The starting design is a nanobody that sits against the strands and adjoining loops of its target, large ribosomal subunit protein bL21 from Polynucleobacter necessarius subsp. necessarius.

Target sequence: MYAVIKTGGKQYKVAAGEKLKIEQIPAEIGSEITLDQVLAVGESASLKLGDPLVNGAAVMATVVSQGRHDKVTIFKMRRRKHYQKHQGHRQNFTEILINTIKA

Starting nanobody: QVQLVESGGGLVRTGGSLRLSCAASGSTVDMDIVKWYRQAPGLQREWIATILDDGSTYYASSVEGRFTGSRENEETVYLYLNNLEPEDTAVYYCEVIDLKTAEPYWGQGTQVTVSS

The predicted pose of the binder on its target:
């Protein structure tokens, strides 16, 4: 079973036991959070789509870290203005471990 | 049917220590995520510790440095309570999440009382 969730303006496909980094949520490391914006729930070949959210669905996850992404260098094609643009920025993230998917 | 049993609670003086245990009985359950909570009378339940199956541990700031979680084996997890204070008086609960079933399981709680 998997779910498609929306948090921080982004969508993520998640399953129990997976770790992923999402847009930062203020929460104590080790505590549980509930992600209730579930867009879809799938199992094998079956897919349950939300309208826009799947009613009564939620994803519970454990916060495992809070941090910032490593600096990302965005390389622009040289043929456009013959220069390299370095765009270093760090986005804050919350790393979570998916506990349960309520469908 | 999974049954979780917390034990090891009791009456202890300020500065004392206790070892709480959380054990599965009656069936095999994977203790993939074990969390400890406590609830004092008239207060909301408070998260205090998380122990993952890879050995990672996490603690609420209120107990960090005093409480230590450890995994004894696949069916038993301990929470060591050191330097106990009267404010630690509460019923302590374990929650176990088995990632295969994606279901949380709760125990009945064990009372910890710290006298001044």
């Amino acid at each position: 079973m998997y779910a498609v969730i929306k948090t921080g303006g982004k969508q993520y496909k998640v399953a129990a036991g997976e770790k992923l980094k999402i847009e930062q949520i203020p929460a104590e490391i080790g505590s549980e959070i509930t992600l209730d914006q579930v867009l879809a729930v799938g199992e094998s070949a079956s897919l349950k789509l939300g309208d826009p959210l799947v009613n009564g669905a939620a994803v519970m996850a454990t916060v495992v870290s809070q941090g910032r992404h490593d600096k990302v260098t965005i390389f622009k094609m040289r043929r456009r203005k013959h220069y390299q643009k370095h765009q270093g920025h760090r986005q804050n993230f919350t790393e979570i471990l998916i506990n349960t998917i309520k469908a | 049917q999974v049954q979780l049993v917390e034990s090891g609670g009791g009456l202890v003086r300020t500065g004392g220590s206790l070892r709480l245990s959380c054990a599965a009985s009656g069936s095999t359950v994977d203790m993939d995520i074990v969390k400890w909570y406590r609830q004092a009378p008239g207060l909301q339940r408070e998260w205090i510790a998380t122990i993952l199956d890879d050995g990672s541990t996490y603690y609420a700031s209120s107990v960090e440095g005093r409480f230590t979680g450890s995994r004894e084996n696949e069916e038993t997890v301990y929470l060591y309570l050191n330097n106990l204070e009267p404010e630690d008086t509460a019923v302590y609960y374990c929650e176990v999440i088995d990632l295969k079933t994606a279901e949380p399981y709760w125990g009945q709680g064990t009372q910890v009382t710290v006298s001044s």

Numbering runs sequentially along each chain, without an antibody scheme. The binder's Trp47, Thr50 and Tyr58 gather around target Gly30, while its Lys35 forms a salt bridge with target Glu32 and a hydrogen bond to Thr62. Binder Ile33 rests on target Leu97, and CDR3 covers target Gly17, Asn99 and Thr100. All structures and effects on binding here are computed, not measured.

Each design modifies the baseline, meaning the best design so far.

## Design 1

Binder Leu52, in CDR2, grazes target Val64 and Leu97. What does Leu52Tyr do?

Predicted affinity decreases sharply, and the binder can no longer be placed reliably. There may be too little room for an aromatic ring.

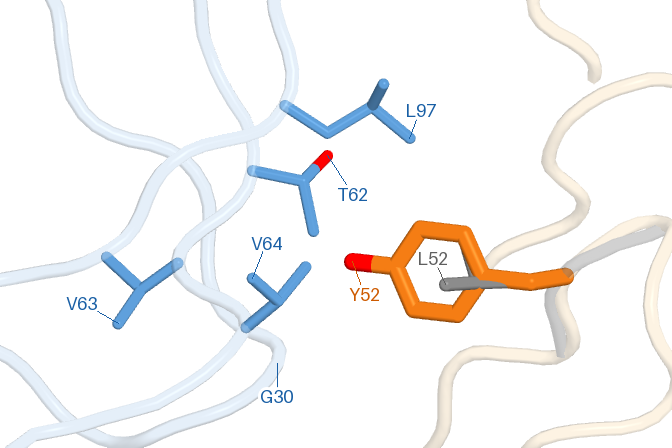
Leu52Tyr is overlaid on the earlier pose, with the old side chain gray, the new one orange and target residues, including Val64 and Leu97, blue. Here and below, any dashes link polar atoms that lie close in one sampled model; the text follows the consensus of the predictions, so the two can differ.

## Design 2

In CDR3, binder Ile97 lies against target Asn99. How does Ile97Val fare?

The substitution is predicted to be harmless, and the baseline stays. Valine touches target Asn99 and Thr100, and binder Leu99 picks up target Ala16, so the extra methyl group seems dispensable.

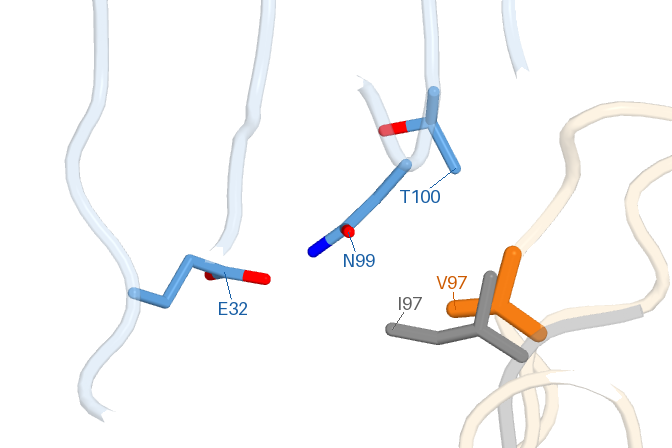
Ile97Val is shown with target Glu32, Asn99 and Thr100.

## Design 3

Binder Pro104 only brushes target Thr100. Does Pro104Ala matter?

It is expected to enhance affinity and joins the baseline. Alanine touches Thr100 just as lightly, so the contacts do not explain the gain.

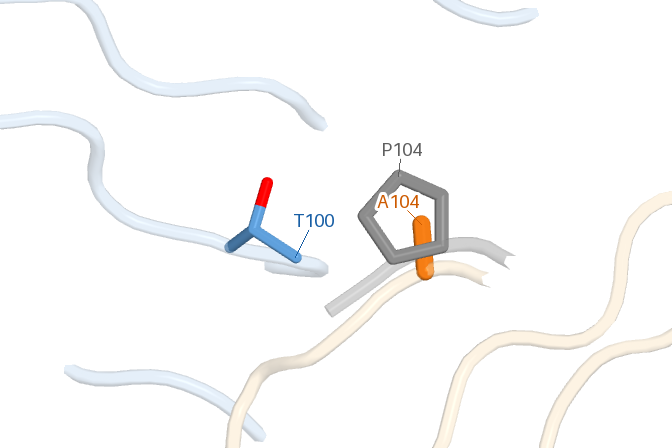
Pro104Ala appears beside target Thr100.

## Design 4

Binder Leu99 now contacts target Gly17, Leu97 and Asn99. What follows from Leu99Ile?

This is predicted to be very harmful, leaving no dependable binding geometry. Branching closer to the backbone may fit this surface poorly.

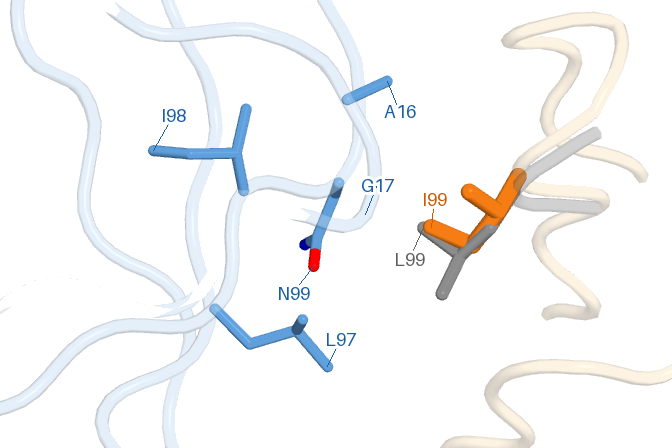
Leu99Ile is shown near target Gly17, Leu97 and Asn99.

## Design 5

Binder Tyr58 rests on target Ile29 and Gly30, and binder Glu95 lies near the similarly charged target Glu32. What do Tyr58Met and Glu95His do together?

The pair is expected to reduce affinity greatly, and the binder's placement becomes uncertain. Any relief of charge repulsion is apparently outweighed, but neither substitution can be blamed individually.

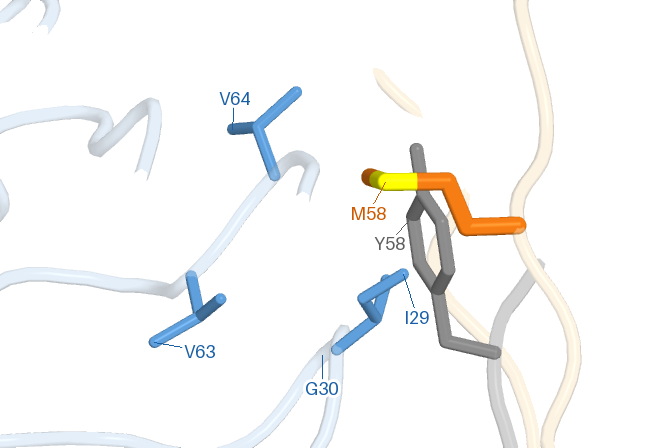
Tyr58Met appears with target Ile29, Gly30 and Val64.

## Design 6

What if Tyr58Thr alone replaces the binder's ring on target Ile29 and Gly30?

Predicted affinity falls steeply, with no reliable pose. Threonine may be unable to cover this patch as tyrosine does.

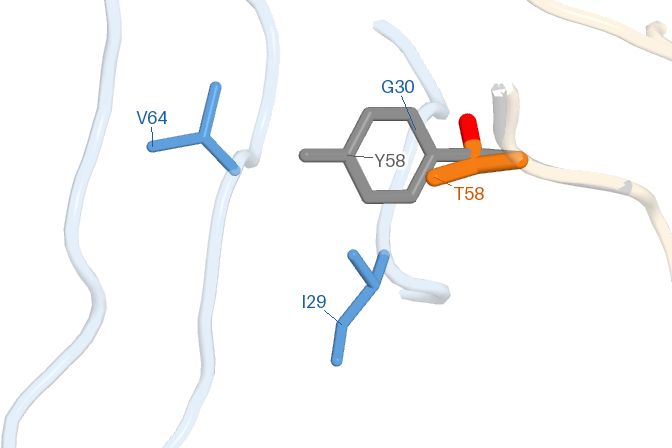
Tyr58Thr is overlaid on the earlier pose beside target Ile29, Gly30 and Val64.

## Design 7

Binder Ala102 makes glancing contact with target Ala16, Asn99 and Thr100. How does Ala102Asn compare?

It is predicted to be helpful and is carried forward. Asparagine lies against target Thr100 and hydrogen-bonds to the Ile101 backbone, which probably anchors CDR3. Binder Lys35 also trades its salt bridge for a hydrogen bond to the target's Gly30 backbone, and binder Leu99 reaches target Ala16.

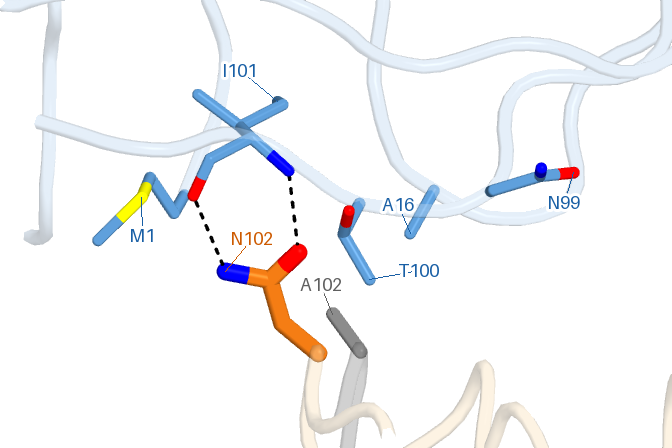
Ala102Asn is shown with target Asn99, Thr100 and Ile101.

## Design 8

Binder Leu52 still skims target Val64 and Leu97. What happens with Leu52Phe?

Predicted affinity drops heavily, and no trustworthy complex emerges. Since phenylalanine and tyrosine fare alike, the likely problem is the ring rather than the hydroxyl.

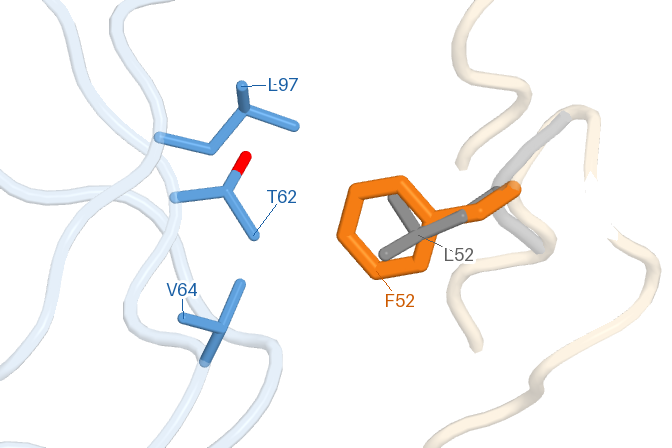
Leu52Phe is overlaid on the earlier pose near target Thr62, Val64 and Leu97.

## Design 9

Binder Ile33 presses on target Leu97, while binder Ala104 grazes target Thr100. What comes of combining Ile33Val and Ala104Leu?

The combination is predicted to be severely harmful, and the pose is uncertain. Looser packing at 33 or added bulk at 104 could be responsible; this design cannot separate them.

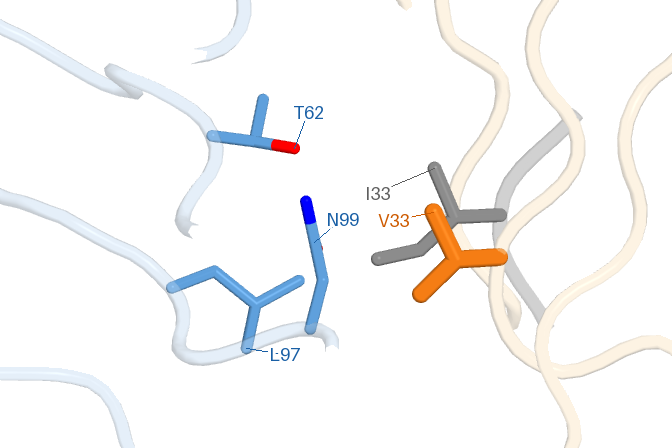
Ile33Val appears with target Thr62, Leu97 and Asn99.

## Design 10

How does Tyr58Val fare where the binder's tyrosine meets target Ile29 and Gly30?

It is expected to reduce affinity markedly, and the binder finds no convincing placement. Valine shares threonine's branched shape but lacks its hydroxyl, suggesting that shape matters more than polarity here.

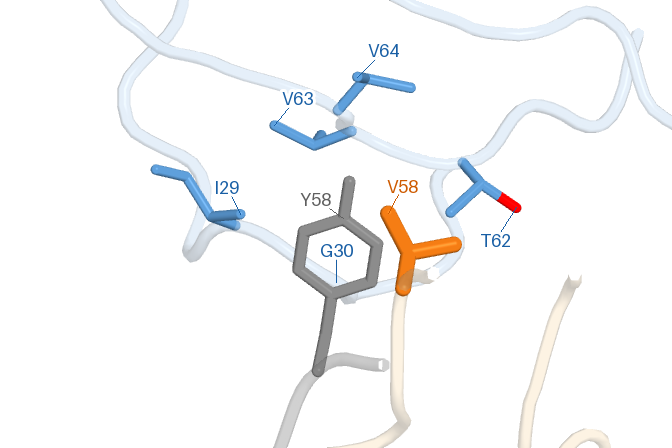
Tyr58Val is shown beside target Ile29, Gly30 and Val64.

## Design 11

Binder Asp30 has no lasting target contact, whereas binder Leu99 touches target Ala16, Gly17 and Asn99. What is the effect of Asp30Ser with Leu99Phe?

Predicted affinity increases, and both substitutions enter the baseline. Ser30 stays out of steady contact, while Phe99 keeps leucine's partners and adds target Leu97. Broader packing is a plausible cause, though this design alone cannot assign credit.

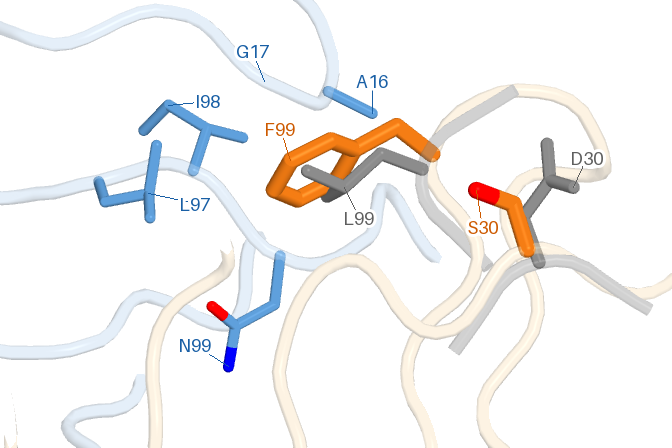
Leu99Phe and Asp30Ser are shown with target Ala16, Gly17, Leu97 and Asn99.

## Design 12

In CDR1, binder Thr28 makes no consistent contact with the target. What does Thr28Ser change?

Predicted affinity is essentially unchanged, so the baseline keeps threonine. Serine does not engage the target either, which probably accounts for the result.

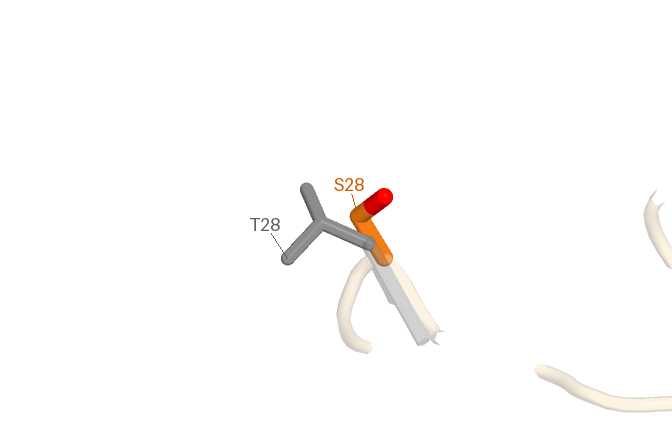
Thr28Ser is shown with no target residue close enough to draw.

## Design 13

Binder Thr28 lies off the interface, and binder Phe99 covers target Ala16, Gly17, Leu97 and Asn99. How does Thr28Ser plus Phe99Leu turn out?

The pair is predicted to be harmful and is not kept. Leucine loses the contact with target Leu97. Because Thr28Ser alone is neutral, the loss likely comes from position 99, supporting phenylalanine as the source of the gain in design 11.

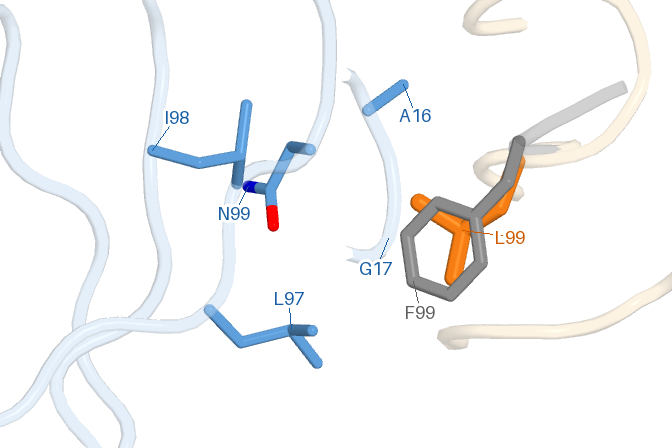
Phe99Leu appears with target Ala16, Gly17, Leu97 and Asn99.

## Design 14

Binder Ile33 sits on target Leu97. What does Ile33Ala bring?

A large decrease in predicted affinity follows. Alanine makes no steady contact, and the interface shifts. Binder Lys35 regains its salt bridge to target Glu32 but loses its Gly30 hydrogen bond and Thr62 packing, and binder Trp47 leaves target Glu28. Binder Leu52 and Tyr58 settle on target Leu97 and Val64, respectively, apparently without making up for isoleucine's hydrophobic bulk.

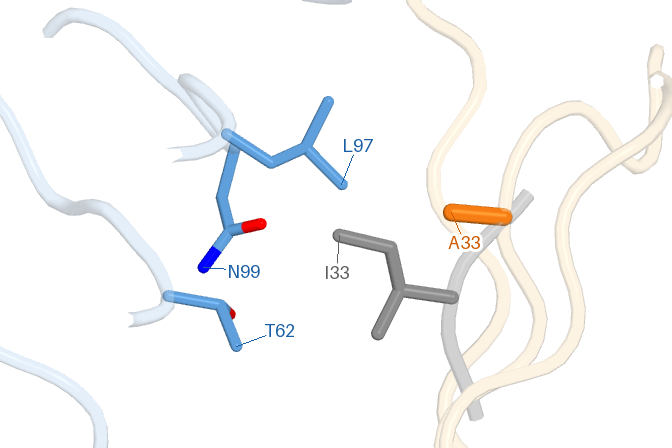
Ile33Ala is shown near target Thr62, Leu97 and Asn99.

## Design 15

With binder Phe99 spanning target Ala16, Gly17, Leu97 and Asn99, what does Phe99Trp do?

Affinity is expected to stay about level, and phenylalanine remains. Tryptophan holds the same partners and hydrogen-bonds to the target's Ile98 backbone, while binder Leu52 gains packing against target Leu97. Either ring may already supply most of the benefit available here.

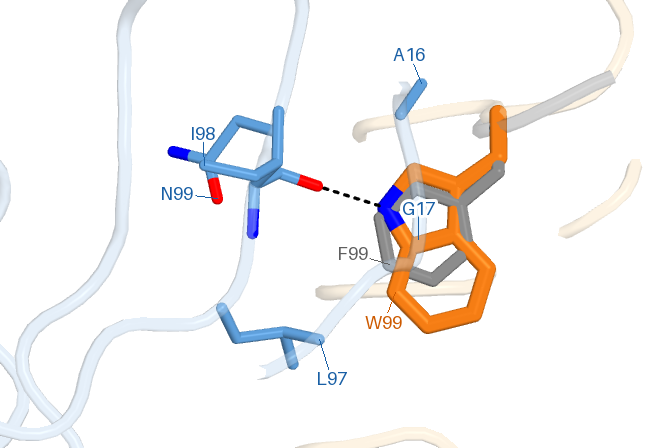
Phe99Trp appears with target Ala16, Gly17, Leu97, Ile98 and Asn99.

## Design 16

Binder Tyr58 lies over target Ile29 and Gly30. What results from Tyr58Pro?

It is predicted to be harmless, though the baseline keeps tyrosine. Proline contacts the same residues, so an aromatic side chain is not essential. Its compact ring may fit this patch in a way that threonine and valine cannot.

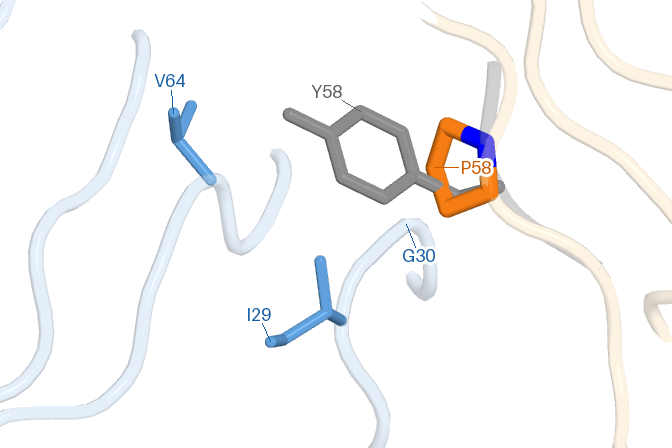
Tyr58Pro is shown beside target Ile29, Gly30 and Val64.

## What the target wants

The best design overall carries Asp30Ser, Leu99Phe, Ala102Asn and Pro104Ala. Its predicted affinity is far above that of the start, and its interface is modelled with confidence.

Final nanobody: QVQLVESGGGLVRTGGSLRLSCAASGSTVSMDIVKWYRQAPGLQREWIATILDDGSTYYASSVEGRFTGSRENEETVYLYLNNLEPEDTAVYYCEVIDFKTNEAYWGQGTQVTVSS

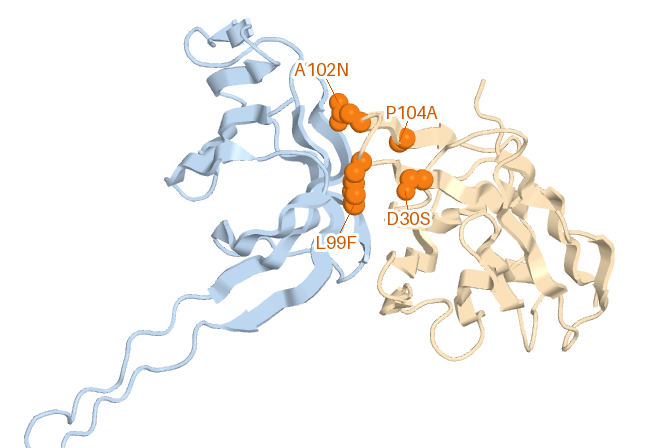
The final complex shows the target in pale blue and the binder in pale orange, with side chains that differ from the start as orange spheres.

The predictions favor hydrophobic cover for target Leu97, from isoleucine at binder position 33 and phenylalanine or tryptophan at 99, whose ring also spans target Ala16, Gly17 and Asn99. They favor asparagine at binder 102, bonding to the target's Ile101 backbone, and alanine over proline at 104, for reasons that remain unclear.

Around target Gly30, binder position 58 accepts tyrosine or proline. Binder Lys35 and Thr50 supply hydrogen bonds there and Trp47 supplies packing, although these residues are untested by substitution. Modest trimming at binder 28 or 97 makes little predicted difference.

The predictions argue against aromatic rings at binder 52, alanine at 33, threonine or valine at 58, and isoleucine at 99.